A binder at this site has to cover nonpolar patches on helices that are also studded with lysine, arginine and glutamate, without stranding those charged groups away from water or a partner. The target is bacterial uL29, a protein of the large ribosomal subunit, and the binder is an antibody Fv.

Target sequence: MDYFKVTAKELRSKEVSELTGSVKEIQKQLASIRMDVYTAPAVGVGKTKKLKKTLARILTVANEKSLKKG

Starting design: VH: EVQLVQSGAEVKKPGASVKVSCKASGYTSDDYPVHWVRQAPGQGLEWIGGRYAGDSSSKYRQKFQGRVTMTADTSTSTVYMELSSLRSEDTAVYYCAREEMDDYDDPPYTFNVVWGQGTLVTVSS VL: DVQVTQSPSSLSASVGDRVTITCRSSQSLLDLDELTVVSWYLHKPGKAPQLLIYENSTRASGVPDRFSGSGSGTDFTLTISSLQPEDFATYYCMQITVDENTFGQGTKVEIK

Numbering runs sequentially along each chain and follows no antibody scheme. The structures and all effects on binding are a model's predictions, with nothing measured at the bench.

At the start, heavy-chain CDR-H1 and CDR-H2 sit over target Glu64, Leu67 and Lys68, while CDR-H3 reaches target Arg12 and Arg57. The light-chain loops lie mainly along target Leu55 to Asn63.

## Light-chain V98T

The V98T mutation in CDR-L3 is inferior to the starting design by the score. Valine rests against target Thr20, whereas the threonine variant cannot be placed on the target with confidence. Trading a methyl for a hydroxyl may weaken a nonpolar contact, though without a reliable structure that is conjecture.

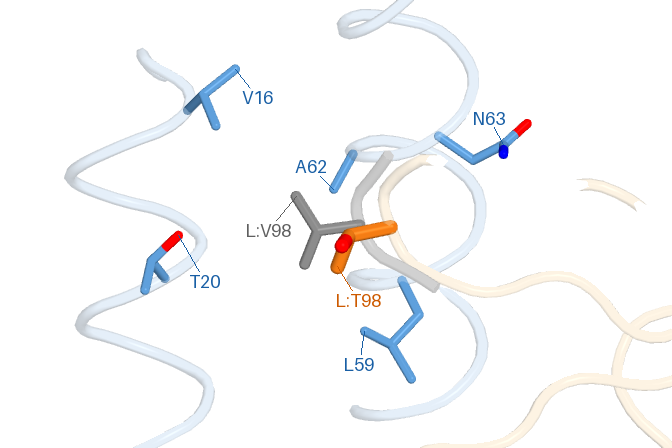
Light-chain V98T near target Thr20, Leu59 and Ala62, with the old side chain gray, the new one orange and target residues blue. These views use one predicted model apiece and draw its polar contacts as dashes; only those that persist from model to model count as bonds in the text.

## Heavy-chain P108D

For P108D in CDR-H3, the predicted effect is positive, and the mutation is carried forward. Neither residue holds a consistent contact with the target, but the surroundings change. Heavy-chain Tyr104 now lies against target Ala8 and forms backbone-to-backbone hydrogen bonds with Ala8 and Lys9. Meanwhile, heavy-chain Asp103 loses its salt bridge to target Arg12, and light-chain Val98 leaves target Thr20. Aspartate probably acts indirectly, allowing a loop shape that proline's ring disfavors.

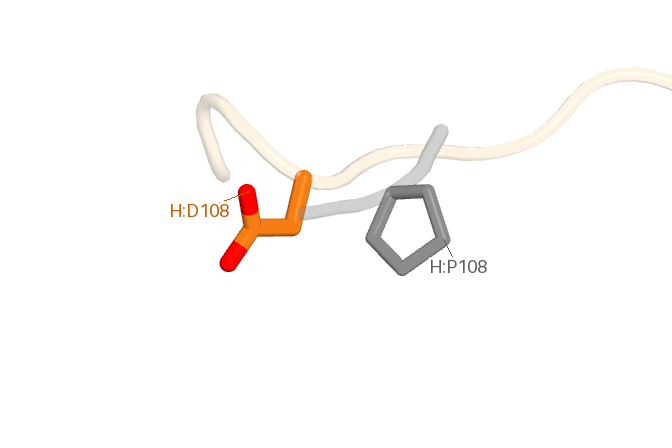
Heavy-chain P108D, with no target residue near enough to draw.

## Light-chain E55V

With E55V in CDR-L2, the variant is far inferior by the score to the best design so far. Glutamate lies against target Ala56 and Arg57 and forms a salt bridge with the arginine. Valine has neither the charge nor the reach to do that, and no dependable binding mode emerges, suggesting that this ion pair helps position the antibody.

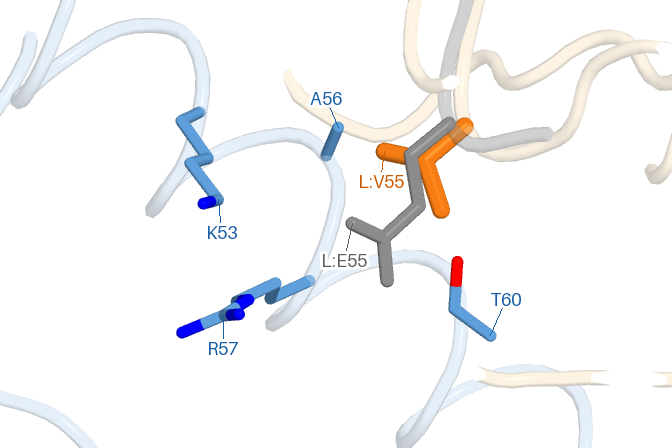
Light-chain E55V laid onto the earlier design's pose, beside target Lys53, Ala56, Arg57 and Thr60.

## Heavy-chain Y109D

The predicted effect of Y109D in CDR-H3 is strongly negative. Tyrosine spans target Thr7, Ala8 and Arg57, and its backbone hydrogen-bonds to that arginine. With aspartate, the arrangement of the complex becomes uncertain. An acid near arginine might look attractive, but a short carboxylate presumably cannot replace a ring that covers two separate stretches of the target.

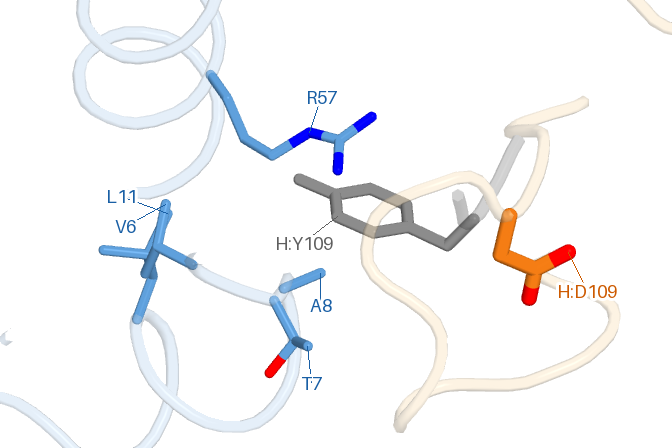
Heavy-chain Y109D among target Thr7, Ala8, Leu11 and Arg57.

## Light-chain T97I

By the score, T97I in CDR-L3 is far inferior. Threonine hydrogen-bonds to target Asn63 through its backbone, which isoleucine could in principle also do, yet the variant has no convincing placement. The larger, nonpolar side chain may disturb the loop geometry that presents this backbone.

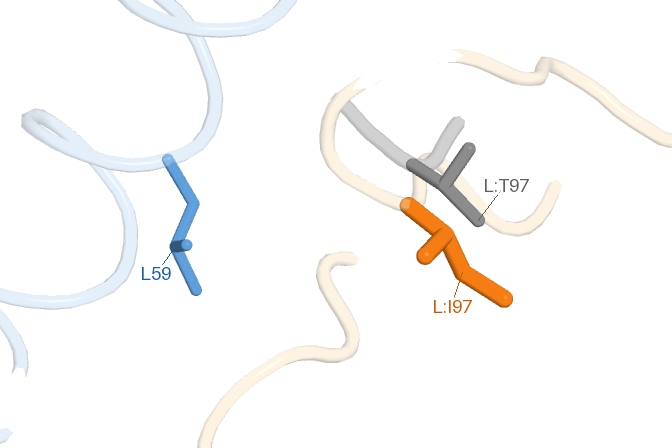
Light-chain T97I with target Leu59.

## Heavy-chain M101I

M101I in CDR-H3 is superior by the score and joins P108D in the best design so far. Isoleucine meets target Ala8 and Arg12 just as methionine does, while heavy-chain Asp105 loses contact with target Lys9. These contacts do not explain the gain. One possibility is that the stiffer, branched side chain gives up less freedom when it settles against the same surface.

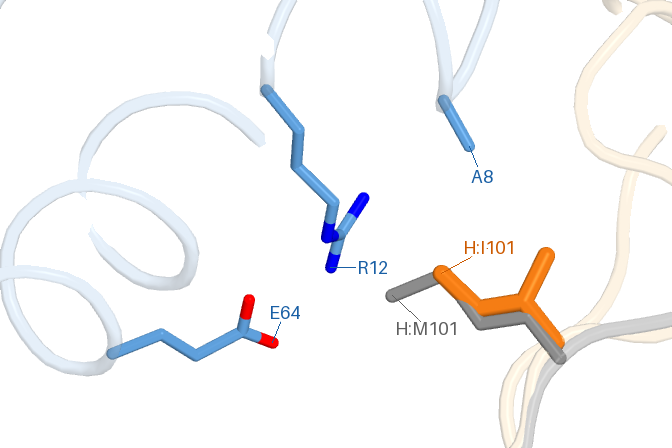
Heavy-chain M101I beside target Ala8, Arg12 and Glu64.

## Heavy-chain H35W

The predicted effect of H35W in CDR-H1 is roughly neutral, so histidine stays. Histidine touches target Leu67, while tryptophan makes no lasting contact with the target. Heavy-chain Pro33 also leaves that leucine, but heavy-chain Trp47 comes into contact with it, which may compensate.

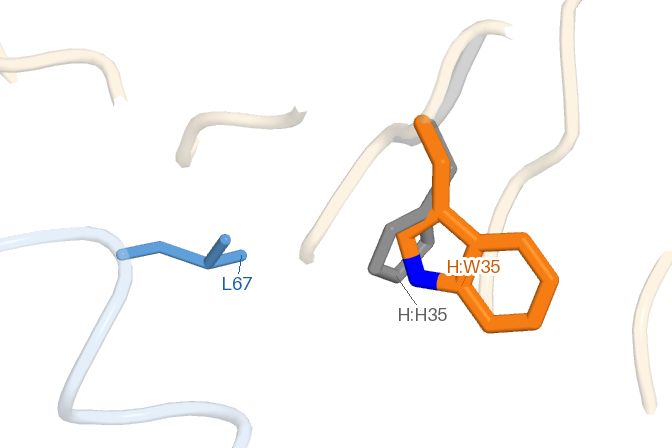
Heavy-chain H35W with target Leu67.

## Heavy-chain F111S

F111S in CDR-H3 comes out about level by the score and is not kept. Phenylalanine only grazes target Thr60 and Glu64, and serine has no persistent partner on the target. Heavy-chain Tyr52 gains a hydrogen bond to target Glu64, and heavy-chain Glu99 trades its contact with that glutamate for a salt bridge to target Arg12. Either the ring contributes little, or these polar contacts offset its loss.

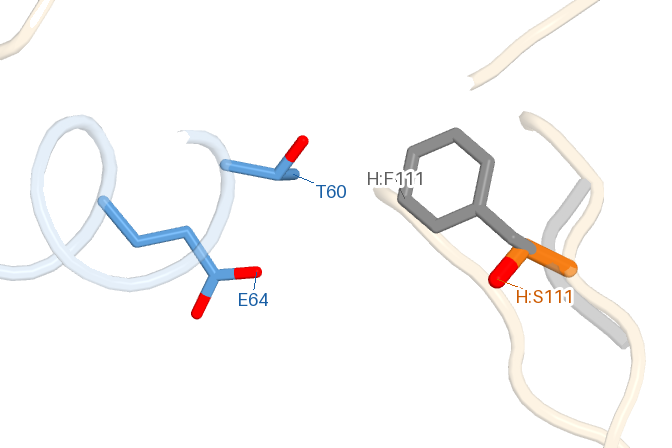
Heavy-chain F111S near target Thr60 and Glu64.

## Heavy-chain K59H

Making K59H in CDR-H2 has essentially no predicted effect, and lysine is retained. Lysine hydrogen-bonds to target Ser66 and leans on Leu67; histidine keeps only the leucine contact. The hydrogen bond seems to be worth little, as is common where water can compete.

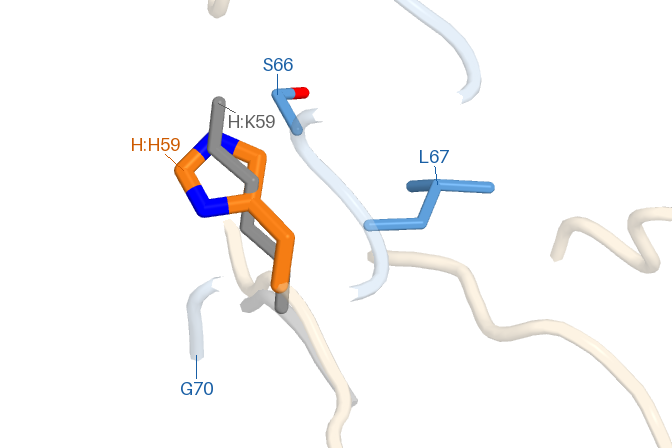
Heavy-chain K59H beside target Ser66, Leu67 and Gly70.

## Heavy-chain Y109D with Ile101 present

On the design that now carries M101I, Y109D is again far inferior by the score. Here tyrosine covers target Thr7, Ala8 and Arg57 and hydrogen-bonds to the arginine through both side chain and backbone. Aspartate once more leaves no trustworthy complex, reinforcing the case for tyrosine as an anchor.

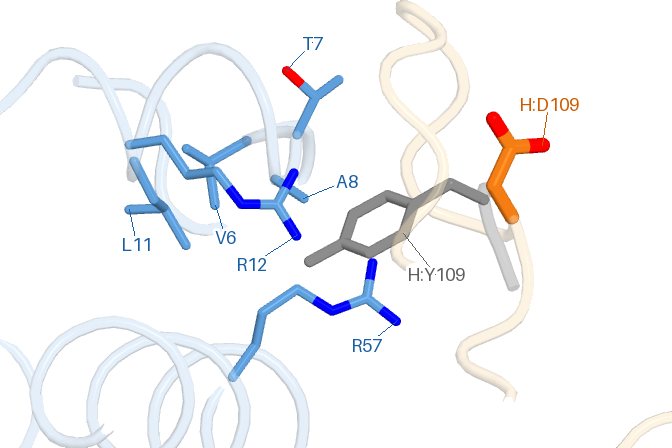
Heavy-chain Y109D with target Thr7, Ala8, Arg12 and Arg57.

## Heavy-chain G50N

G50N in CDR-H2 has a large negative predicted effect. Glycine and asparagine both just brush target Leu67, so the contacts offer no explanation. There may be too little room for a side chain here, or a cost to burying an amide beside the leucine.

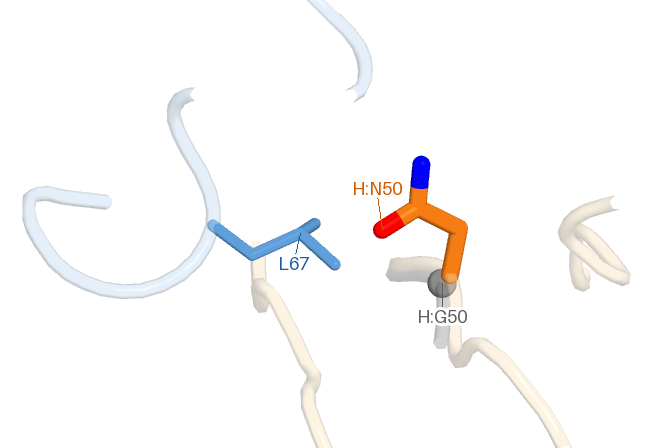
Heavy-chain G50N next to target Leu67.

## Light-chain I96E

The I96E variant, in CDR-L3, is inferior by a wide margin on the score. Isoleucine sits against target Asn63, and with glutamate the antibody's position on the target is unresolved. A likely difficulty is that a carboxylate would have to shed water to occupy a spot suited to a hydrocarbon.

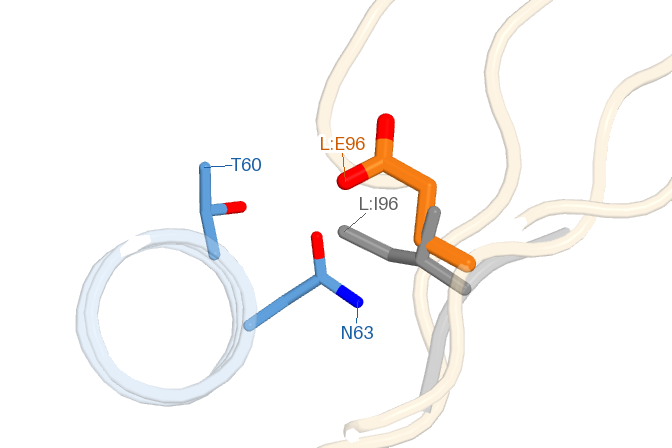
Light-chain I96E superimposed on the earlier design's pose, with target Thr60 and Asn63.

## Heavy-chain D108G

For D108G in CDR-H3, the predicted effect is sharply negative. Aspartate makes only glancing contact with target Arg57, and glycine has no stable target contact. Neighboring heavy-chain Tyr109 loses its side-chain hydrogen bond to that arginine, although light-chain Val98 gains a backbone hydrogen bond to target Ser66. Since aspartate outperforms both proline and glycine, flexibility alone is unlikely to be its benefit; it may help organize the loop around the arginine.

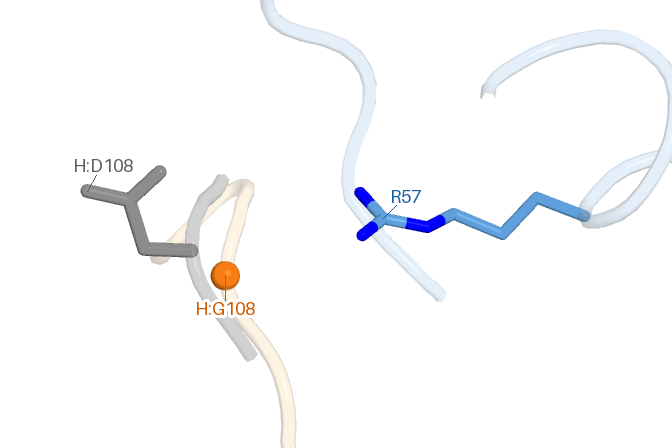
Heavy-chain D108G with target Arg57.

## Light-chain V98R

V98R in CDR-L3 is about equal by the score, and valine remains. By now valine contacts target Ala62, whereas arginine skims Thr20, Leu59, Ala62, Asn63 and Ser66. Heavy-chain Pro33 also loses touch with target Leu67. Arginine's long aliphatic stem may substitute for valine in a way that threonine cannot, though the two mutations are made on different backgrounds.

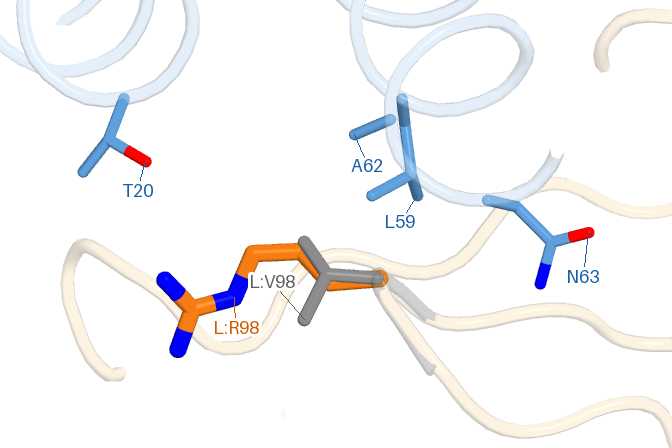
Light-chain V98R among target Thr20, Leu59, Ala62 and Asn63.

## Heavy-chain H35M

The predicted effect is negative for H35M in CDR-H1. Methionine gives up histidine's contact with target Leu67. Elsewhere, heavy-chain Glu99 exchanges target Glu64 for a salt bridge with Arg12, and the light-chain Val98 backbone bonds to target Ser66. Tryptophan loses the same leucine contact without penalty, so the difference may be that heavy-chain Trp47 does not step in here.

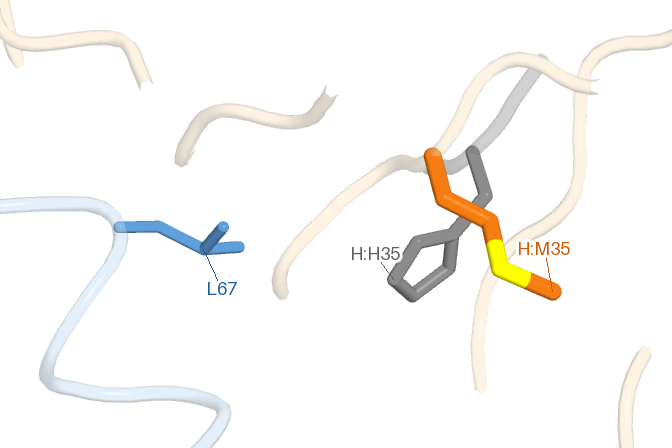
Heavy-chain H35M near target Leu67.

## Light-chain T97S

The score is much the same with T97S in CDR-L3, which is not adopted. Serine preserves threonine's backbone hydrogen bond to target Asn63. Read alongside the isoleucine variant, this suggests that the methyl is dispensable, while small size, the hydroxyl or both matter.

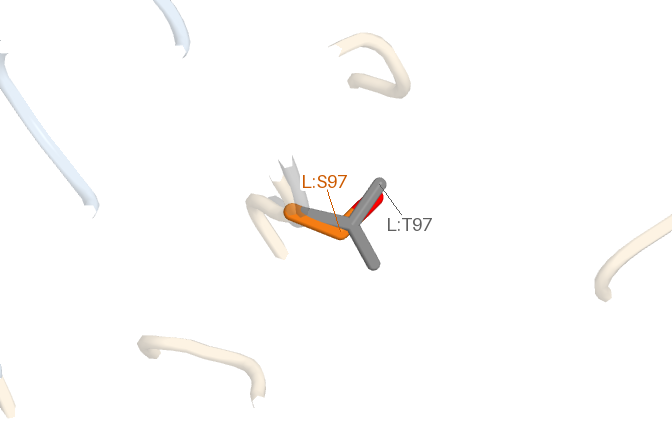
Light-chain T97S, with no target residue within drawing range.

## Heavy-chain Y52E

Y52E in CDR-H2 makes a variant that is greatly inferior by the score. Tyrosine lies across target Glu64, Leu67 and Lys68, while glutamate scarcely reaches Glu64 and Lys65. The hydrogen bond from heavy-chain Lys59 to target Ser66 also disappears, but K59H tolerates that loss. The likelier costs are the missing aromatic surface and a new negative charge near target Glu64.

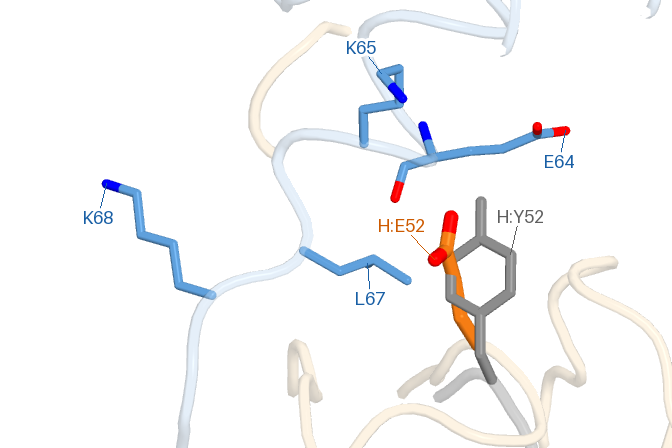
Heavy-chain Y52E beside target Glu64, Lys65, Leu67 and Lys68.

## Heavy-chain P107D

With P107D in CDR-H3, the predicted effect is large and negative. Proline nestles against target Lys5 and Thr7, and its backbone hydrogen-bonds to Arg57. Aspartate keeps only the hydrogen bond. Unlike the original heavy-chain Pro108, this proline is part of the contact surface, which may be why the same substitution has opposite effects at adjacent positions.

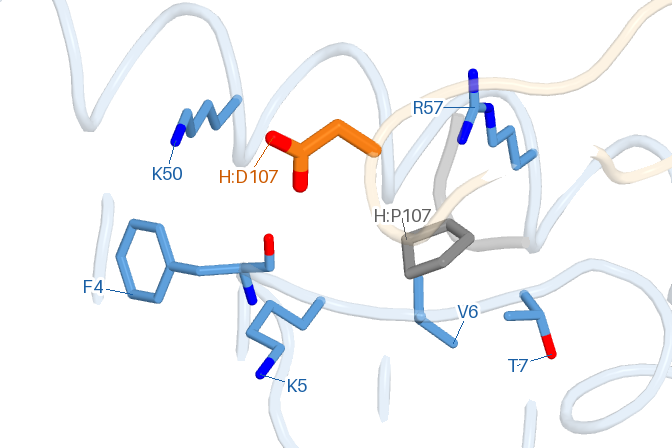
Heavy-chain P107D with target Lys5, Thr7, Lys50 and Arg57.

## What the predictions favor

The best design overall carries heavy-chain P108D and M101I. It is far superior to the start by the score, and its interface is predicted with moderate confidence.

Final design: VH: EVQLVQSGAEVKKPGASVKVSCKASGYTSDDYPVHWVRQAPGQGLEWIGGRYAGDSSSKYRQKFQGRVTMTADTSTSTVYMELSSLRSEDTAVYYCAREEIDDYDDPDYTFNVVWGQGTLVTVSS VL: DVQVTQSPSSLSASVGDRVTITCRSSQSLLDLDELTVVSWYLHKPGKAPQLLIYENSTRASGVPDRFSGSGSGTDFTLTISSLQPEDFATYYCMQITVDENTFGQGTKVEIK

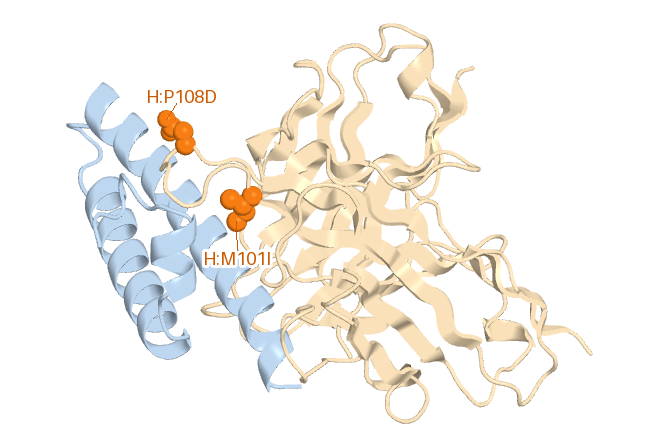
The whole final complex, with the target pale blue, the binder pale orange and the side chains that differ from the start as orange spheres.

The predictions favor surrounding target Arg57 with an acid at light-chain 55, tyrosine at heavy-chain 109 and proline at heavy-chain 107, the two rings also covering the target's N-terminal stretch. Aspartate at heavy-chain 108 appears to support this loop, including the backbone pairing of Tyr104, and isoleucine at heavy-chain 101 is preferred against target Ala8 and Arg12.

Around target Leu67, they favor an aromatic ring at heavy-chain 52, glycine at 50, and histidine or tryptophan over methionine at 35. Near target Asn63, they favor a nonpolar side chain at light-chain 96 and a small hydroxyl-bearing one at 97. There is more latitude at heavy-chain 59 and 111, while light-chain 98 accepts arginine but fares worse with threonine.

The changes to avoid, by these predictions, are removing the acid that pairs with target Arg57, adding bulk at heavy-chain 50 or light-chain 97, and putting glycine at heavy-chain 108. Above all, despite the target's many basic residues, acids are poor replacements for the rings and nonpolar side chains that lie against it.